# Tuning a nanobody against a DUF937 protein, one mutation at a time

The target is a DUF937 domain-containing protein from Hyphomicrobiales.

Target sequence: MNELVSRVAENVGIAPDVAEKAIGMMLGFLQREADDGAVAKMIEAIPGASELVAKFNGEGAGSGGLLGGLMASFGGGVMALGQQLMSQGLGMGEITGLAKETMAVAREHAGDEVVDTVIASVPGLSQFV

Starting nanobody, numbered sequentially along the chain: EVQLVESGGGLVQPGGSLRLSCTTSTSTFSLYVVGWYRQAPGKQRELVASILTDGTTEYADSMKGRFTISRDNARNTVFLEMNNLTTEDTAVYYCNAFNPDRTGRDADYWGQGTQVTVSS

The two are predicted to dock like this:
Amino acid sequence: MNELVSRVAENVGIAPDVAEKAIGMMLGFLQREADDGAVAKMIEAIPGASELVAKFNGEGAGSGGLLGGLMASFGGGVMALGQQLMSQGLGMGEITGLAKETMAVAREHAGDEVVDTVIASVPGLSQFV
Amino acid sequence: EVQLVESGGGLVQPGGSLRLSCTTSTSTFSLYVVGWYRQAPGKQRELVASILTDGTTEYADSMKGRFTISRDNARNTVFLEMNNLTTEDTAVYYCNAFNPDRTGRDADYWGQGTQVTVSS
């Protein structure tokens, strides 16, 4: 269990396997929607984050990948991600808590400038982090 | 506790229009992200449109530019304008209000829904 999954699960109060999947879904969303350079730096800096993205967004995107298939029908906004996470059993407060804690961990590893660039590049994301 | 009341549903012919309203008694509705969802019988609830606290709007692709969400914070009301309705739009429409500064289980609230029926 990596630090990111452990902190999110503990601080939000959700099961570790739920946290792992939700974080992977959120990071994959950011890869598609946020500034390419900033999000790559952020994911590279967080231990284990690239593995989570690959696990939940890898082969099968567009053909069977959870995030790829779902995002194709909603156009990729922050509320579309929220709906997908709610379908996994999360309430909106848990989703917001997950987003805030994930970005907190990201700031610790990648620095505020990188994370701020990621957040600013996604319409509406700043309200949730 | 926030209570949400949807209104404006009803029976309409194909090609028709309806305006749904979601109203609350809380004076802080401007702090909420508001979404319209719908659920047809036997189907999962789906996001239709959302309006964020900064006025940013999002729409499901299937709405094809037929729906418009807007908010009037002075009246604590969010609207969904629905045009060129088809029988596939028949569903119960729900309003969800979410305060993005809150975490945990009490961060969002749902209305009881308003029925929209599109039938000739």
């Amino acid at each position: 269990m990596n630090e990111l999954v452990s902190r999110v699960a503990e601080n939000v109060g959700i099961a570790p396997d739920v946290a792992e999947k939700a974080i992977g879904m959120m990071l994959g969303f950011l890869q598609r929607e946020a500034d390419d350079g900033a999000v790559a730096k952020m994911i590279e800096a967080i231990p284990g984050a690239s593995e989570l993205v690959a696990k939940f967004n890898g082969e099968g995107a567009g053909s069977g990948g959870l995030l790829g298939g779902l995002m194709a029908s909603f156009g990729g906004g922050v509320m579309a991600l929220g709906q997908q996470l709610m379908s996994q059993g999360l309430g909106m407060g848990e989703i917001t808590g997950l987003a805030k804690e994930t970005m907190a961990v990201a700031r610790e590893h990648a620095g505020d400038e990188v994370v701020d660039t990621v957040i600013a590049s996604v319409p509406g994301l700043s309200q949730f982090v | 506790e926030v209570q949400l009341v949807e209104s404006g549903g009803g029976l309409v012919q194909p090609g028709g229009s309806l305006r749904l309203s979601c109203t609350t008694s809380t004076s802080t509705f401007s702090l909420y992200v508001v979404g319209w969802y719908r659920q047809a019988p036997g189907k999962q609830r789906e996001l239709v449109a959302s309006i964020l606290t900064d006025g940013t709007t999002e729409y499901a692709d299937s709405m094809k530019g037929r729906f418009t969400i807007s908010r009037d914070n002075a009246r604590n009301t969010v609207f969904l304008e629905m045009n060129n309705l088809t029988t596939e739009d028949t569903a119960v429409y729900y309003c969800n209000a979410f305060n993005p500064d809150r975490t945990g289980r009490d961060a969002d609230y749902w209305g009881q829904g308003t029925q929209v029926t599109v039938s000739s």

All structures and binding outcomes here are computed from modelled complexes, not measured.

## 1. Ser50→Gly

Ser50→Gly, in the nanobody's CDR2, is predicted to boost binding over the starting design. Serine rests against the target's Met79, while glycine hardly reaches it. Lost contact alone doesn't explain a gain, but removing a polar hydroxyl beside a greasy methionine may give that side chain a more comfortable fit. This variant becomes the best design so far.

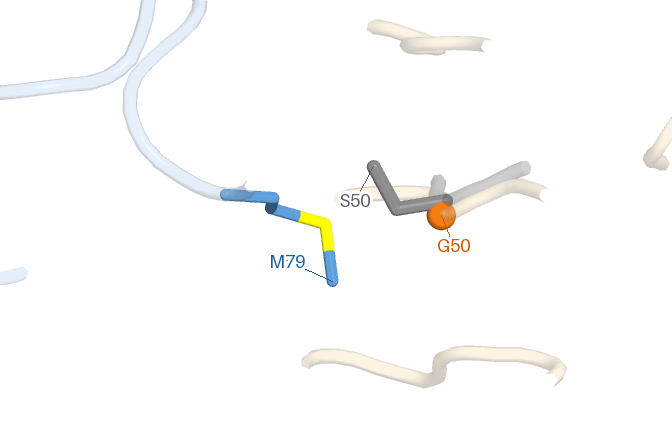
Ser50→Gly beside Met79, with the old side chain in gray, the new one in orange and target residues in blue. In every panel, a dashed line is a polar contact in that particular model; the text follows the consensus of the predictions, so the two can differ.

## 2. Glu58→Tyr

With Glu58→Tyr in CDR2, predicted binding is much weaker than for the best design so far. Glutamate lies against the target's Gly77 and Met79 and hydrogen-bonds to the backbone of Val78 and Met79, where a loop enters a helix.

Tyrosine still touches Met79 but bonds to the backbone of the target's Pro123 instead, and the nanobody's Leu52 loses Met79. Backbone NH groups at the start of a helix are natural partners for a carboxylate, which a phenol ring probably cannot replace. Glu58 stays.

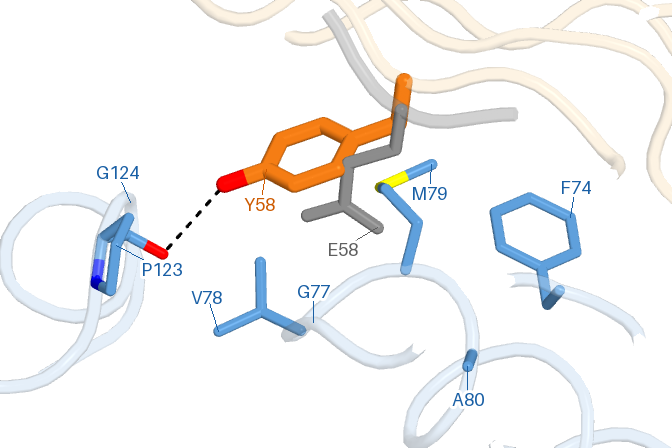
Glu58→Tyr, shown with target residues including Gly77, Val78, Met79 and Pro123.

## 3. Thr53→Arg

Thr53→Arg, also in CDR2, leaves predicted binding about the same. Threonine hydrogen-bonds to the target's Gln127 through both its backbone and its side chain. Arginine keeps only the backbone bond, which suggests that the hydroxyl contributes little. The mutation is not carried forward.

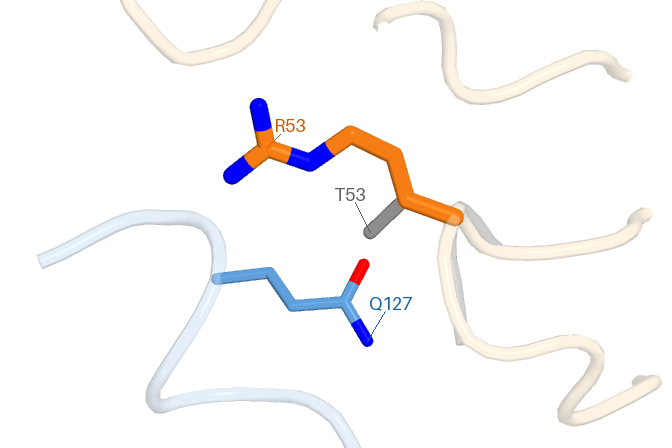
Thr53→Arg next to the target's Gln127.

## 4. Gly104→Ser

In CDR3, Gly104→Ser is computed to be neutral. Both residues only graze the target's Gly93, so the added hydroxyl seems to find no useful partner. The design keeps its glycine.

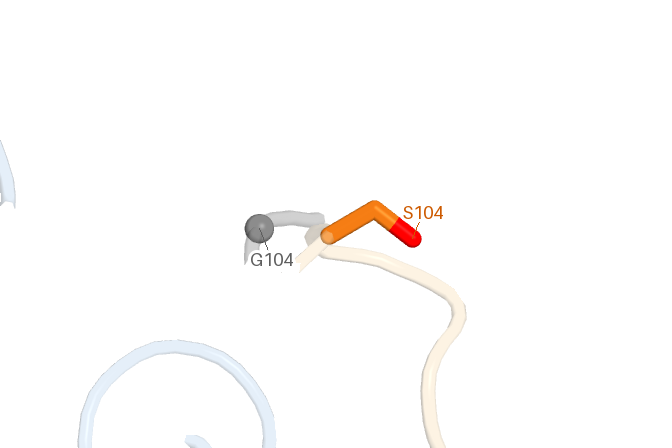
Gly104→Ser, with no target residue near enough to be drawn.

## 5. Asp108→Asn

The CDR3 variant Asp108→Asn underperforms in silico. Both side chains sit against the target's Met92, and the visible difference lies elsewhere: the nanobody's Thr103 loses contact with the target's Lys100. Aspartate may help hold CDR3 in position, though the direct contacts don't show why its nearly same-sized, neutral counterpart does worse. Asp108 is retained.

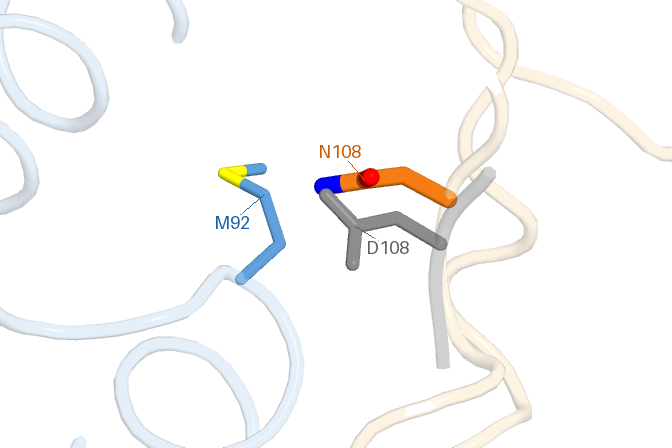
Asp108→Asn alongside the target's Met92.

## 6. Pro100→Gln

Pro100→Gln, in CDR3, is predicted to diminish binding. Proline nestles against the target's Gln127 and Phe128, and glutamine trades this for a hydrogen bond to the backbone of the target's Val129.

Nanobody residues Glu58 and Asp106 gain hydrogen bonds, and Val33 reaches the target's Gln127. However, Leu52 slips off the target's Gly124 and Phe128, and Asp54 loses its bond to Gln127. The new polar contacts apparently don't repay the lost packing, and proline's rigidity may matter too. The proline stays.

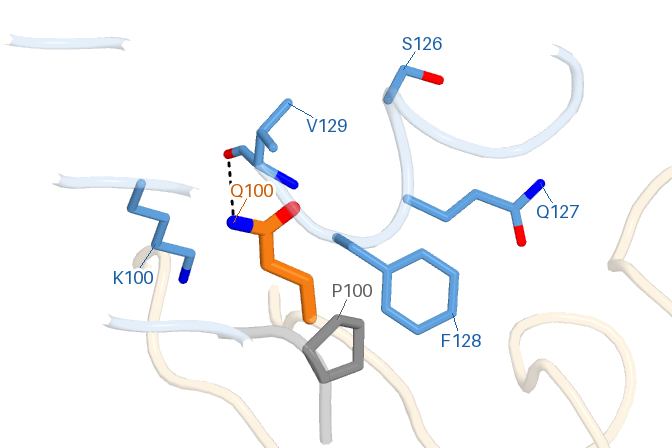
Pro100→Gln with target residues including Gln127, Phe128 and Val129.

## 7. Asp108→Tyr

Asp108→Tyr is computed to be unfavorable. Tyrosine contacts the target's Met92 just as aspartate does. The nanobody's Asp61 picks up the target's Ser73 and Phe74, but Thr103 in CDR3 comes away from the target's Thr96 and Gly97.

Both replacements for Asp108 thus loosen Thr103 from the target helix, consistent with a role for aspartate in positioning the loop. The best design so far is unchanged.

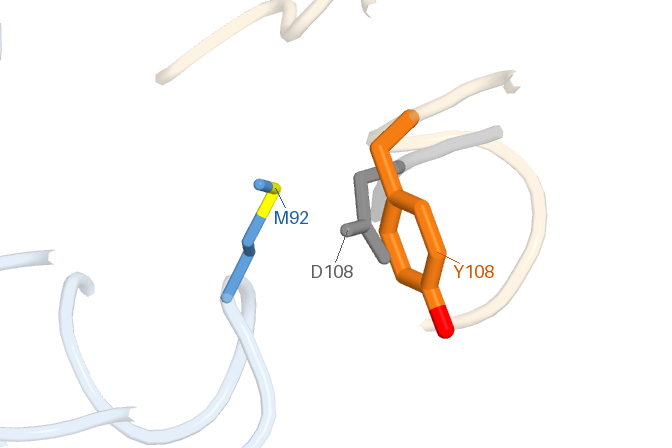
Asp108→Tyr near the target's Met92.

## 8. Leu52→Pro

Predicted binding is weaker with Leu52→Pro in CDR2. Leucine spans the target's Met79, Gly124 and Phe128. Proline keeps Met79 and touches Gln127, but gives up Gly124 and Phe128.

The nanobody's Glu58 gains bonds to the target backbone at Gly77 and Ala80, while Asp54 loses Gln127 and Thr103 loses Lys100. Proline is probably too short to cover this largely nonpolar patch, and it may also strain the CDR2 backbone. The variant is dropped.

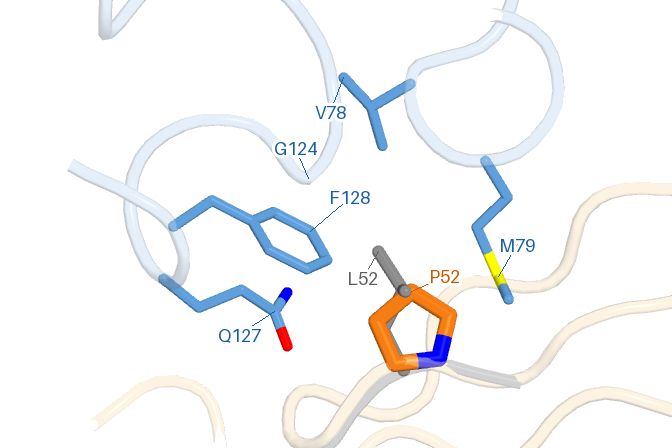
Leu52→Pro among the target's Val78, Met79, Gly124, Gln127 and Phe128.

## 9. Asp54→Thr

Asp54→Thr makes no appreciable difference in silico. The CDR2 aspartate hydrogen-bonds to the target's Gln127, whereas threonine only brushes it. That bond looks dispensable, perhaps because water can satisfy the same polar groups. Asp54 remains.

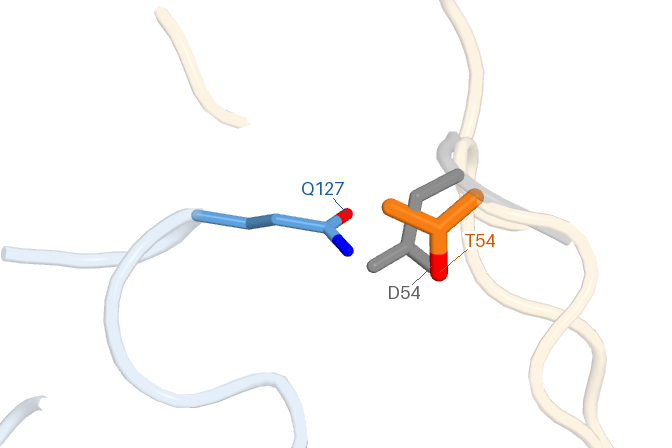
Asp54→Thr beside the target's Gln127.

## 10. Leu52→Phe

Leu52→Phe outperforms the best design so far in silico. Phenylalanine keeps leucine's contacts with the target's Met79, Gly124 and Phe128 and extends to Val78 and Gln127. The broad ring plausibly fills a patch that leucine covers only in part, which also fits the result with the smaller proline.

The nanobody's framework gains contacts too: Arg45 touches and hydrogen-bonds to the target's Gln83, and Leu47 meets Ala80. Meanwhile, its Val33 and Pro100 lose the target's Phe128, and Asp54 loses its bond to Gln127. Phe52 is carried forward with Gly50.

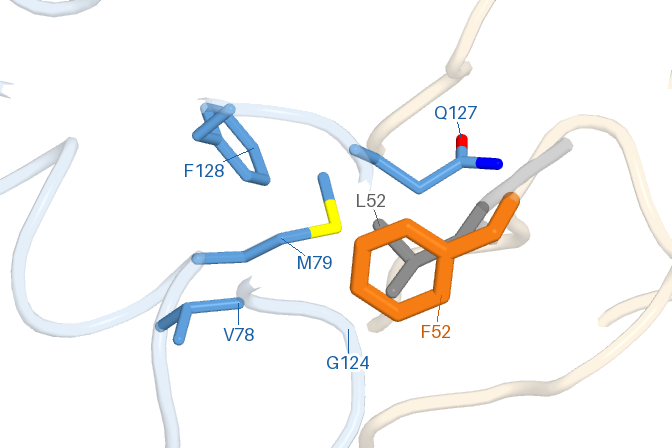
Leu52→Phe with the target's Val78, Met79, Gly124, Gln127 and Phe128.

## 11. Glu58→Arg

Glu58→Arg is predicted to diminish binding sharply. In the best design so far, glutamate hydrogen-bonds along the target backbone at Gly77, Val78, Met79 and Ala80. With arginine, the complex cannot be modelled reliably, so no new contacts can be described. A long, positive hydrogen-bond donor is likely a poor match for a site lined with backbone NH donors. Glu58 is kept.

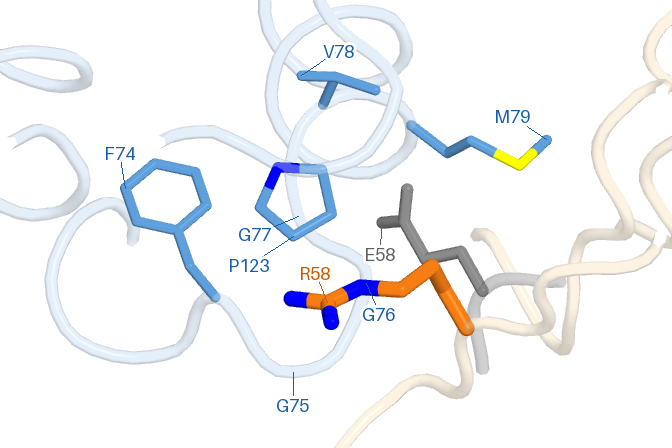
Glu58→Arg, drawn with target residues including Gly77, Val78 and Met79.

## 12. Phe98→Ile

Phe98→Ile, in CDR3, is computed to be favorable. Phenylalanine contacts the target's Met92, Thr96 and Phe128, and isoleucine keeps Met92 and Phe128.

Around it, the nanobody's Val33 and Pro100 regain the target's Phe128, and Asp61 reaches the target's Gly75. With a ring now at nanobody position 52, a smaller hydrophobic residue here may let these neighbors close in around Phe128. Ile98 joins Gly50 and Phe52 in the best design so far.

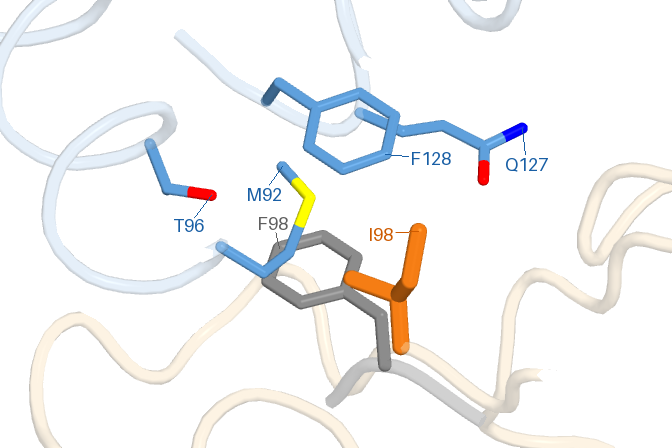
Phe98→Ile facing the target's Met92, Thr96, Gln127 and Phe128.

## 13. Gly35→Arg

The CDR1 mutation Gly35→Arg gives weaker predicted binding. Glycine scarcely touches the target's Met79, while arginine presses against it, and the nanobody's Val33 loses that contact.

The nanobody's Tyr37 gains a hydrogen bond to the target's Gln83, and Leu47 and Glu58 reach the target's Phe74, but Arg45 loses its packing and backbone bond with Gln83. A bulky, charged group probably crowds the nonpolar space around Met79. Gly35 stays.

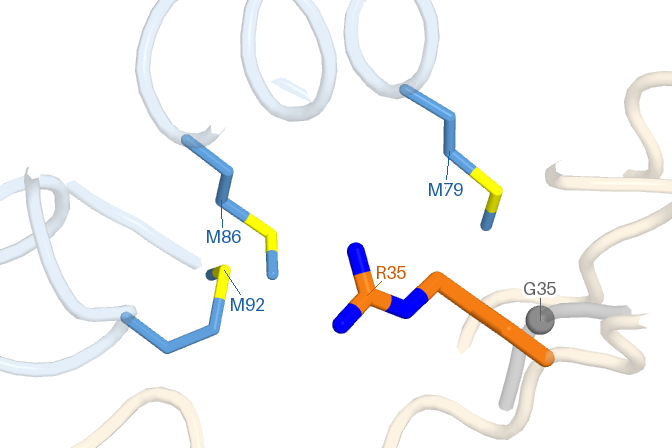
Gly35→Arg with the target's Met79, Met86 and Met92.

## 14. Glu58→Gln

Glu58→Gln underperforms in silico. Glutamine keeps the hydrogen bond to the target's Met79 backbone and adds one to Pro123, but loses those to Gly77, Val78 and Ala80. It lies against the target's Gly76 and Gly77, and the nanobody's Asp61 leaves Gly75.

Because the size hardly changes, this points to the charged carboxylate itself. The amide's partial ability to accept hydrogen bonds may explain why the predicted loss is milder than with tyrosine or arginine. The mutation is discarded.

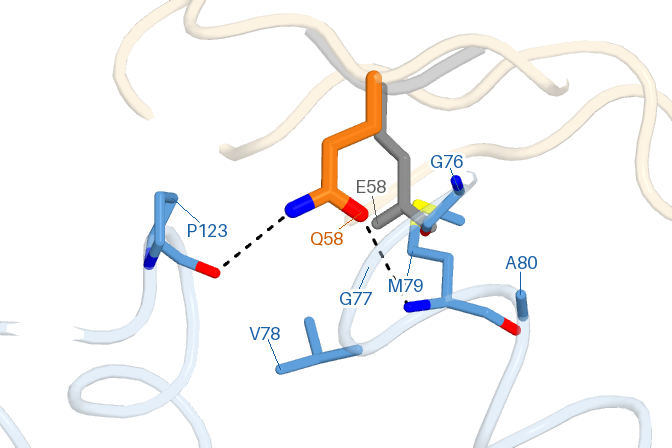
Glu58→Gln with target residues Gly76 through Ala80 and Pro123.

## 15. Glu58→His

Predicted binding falls steeply with Glu58→His. All of glutamate's bonds to the target backbone from Gly77 to Ala80 vanish, leaving histidine against the target's Pro123 alone. The nanobody's Leu47 gains a backbone bond to the target's Gln83, but Arg45 no longer packs there and Asp61 loses Gly75. The ring seems to lack both the reach and the negative charge this site favors, and Glu58 is retained.

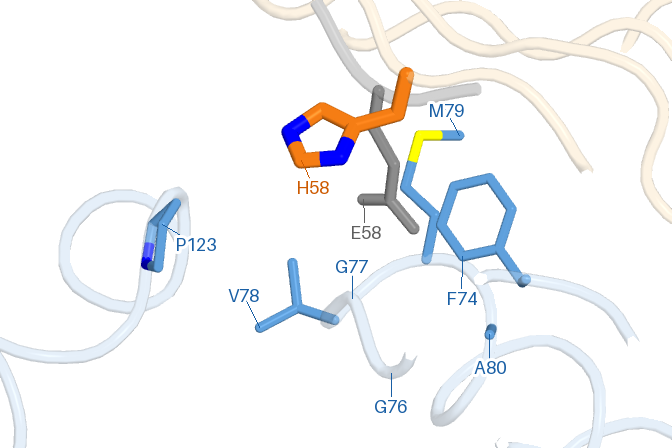
Glu58→His, shown with target residues including Gly77, Val78, Met79, Ala80 and Pro123.

## What this target wants from a binder

The best design overall is Ser50→Gly + Leu52→Phe + Phe98→Ile. Its predicted binding is much stronger than the starting nanobody's, and its interface is modelled with confidence.

Final sequence: EVQLVESGGGLVQPGGSLRLSCTTSTSTFSLYVVGWYRQAPGKQRELVAGIFTDGTTEYADSMKGRFTISRDNARNTVFLEMNNLTTEDTAVYYCNAINPDRTGRDADYWGQGTQVTVSS

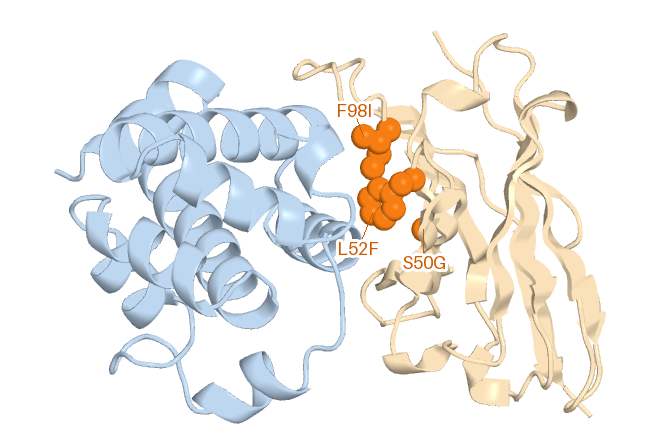
The final complex, with the target in pale blue, the nanobody in pale orange and side chains that differ from the start as orange spheres.

The predictions favor glutamate at nanobody position 58, bonded to the target backbone from Gly77 to Ala80. Every replacement tried there weakens predicted binding.

They also favor well-fitted nonpolar packing around the target's Met79, Met92 and Phe128. In the nanobody, that means an aromatic ring at 52, the smaller isoleucine at 98 and proline at 100, supported by Val33, with glycines at 35 and 50 apparently leaving room for Met79. Aspartate is preferred at 108, possibly to position CDR3. Framework residues complete the modelled interface, with Tyr37 and Arg45 on the target's Gln83, Leu47 on Met79 and Ala80, and Trp110 on Met86, though none is mutated here.

The changes at nanobody positions 53, 54 and 104 make little computed difference. The predictions argue against losing the carboxylate at 58 or 108, putting a bulky charged residue beside the target's Met79, or giving up packing on its Phe128.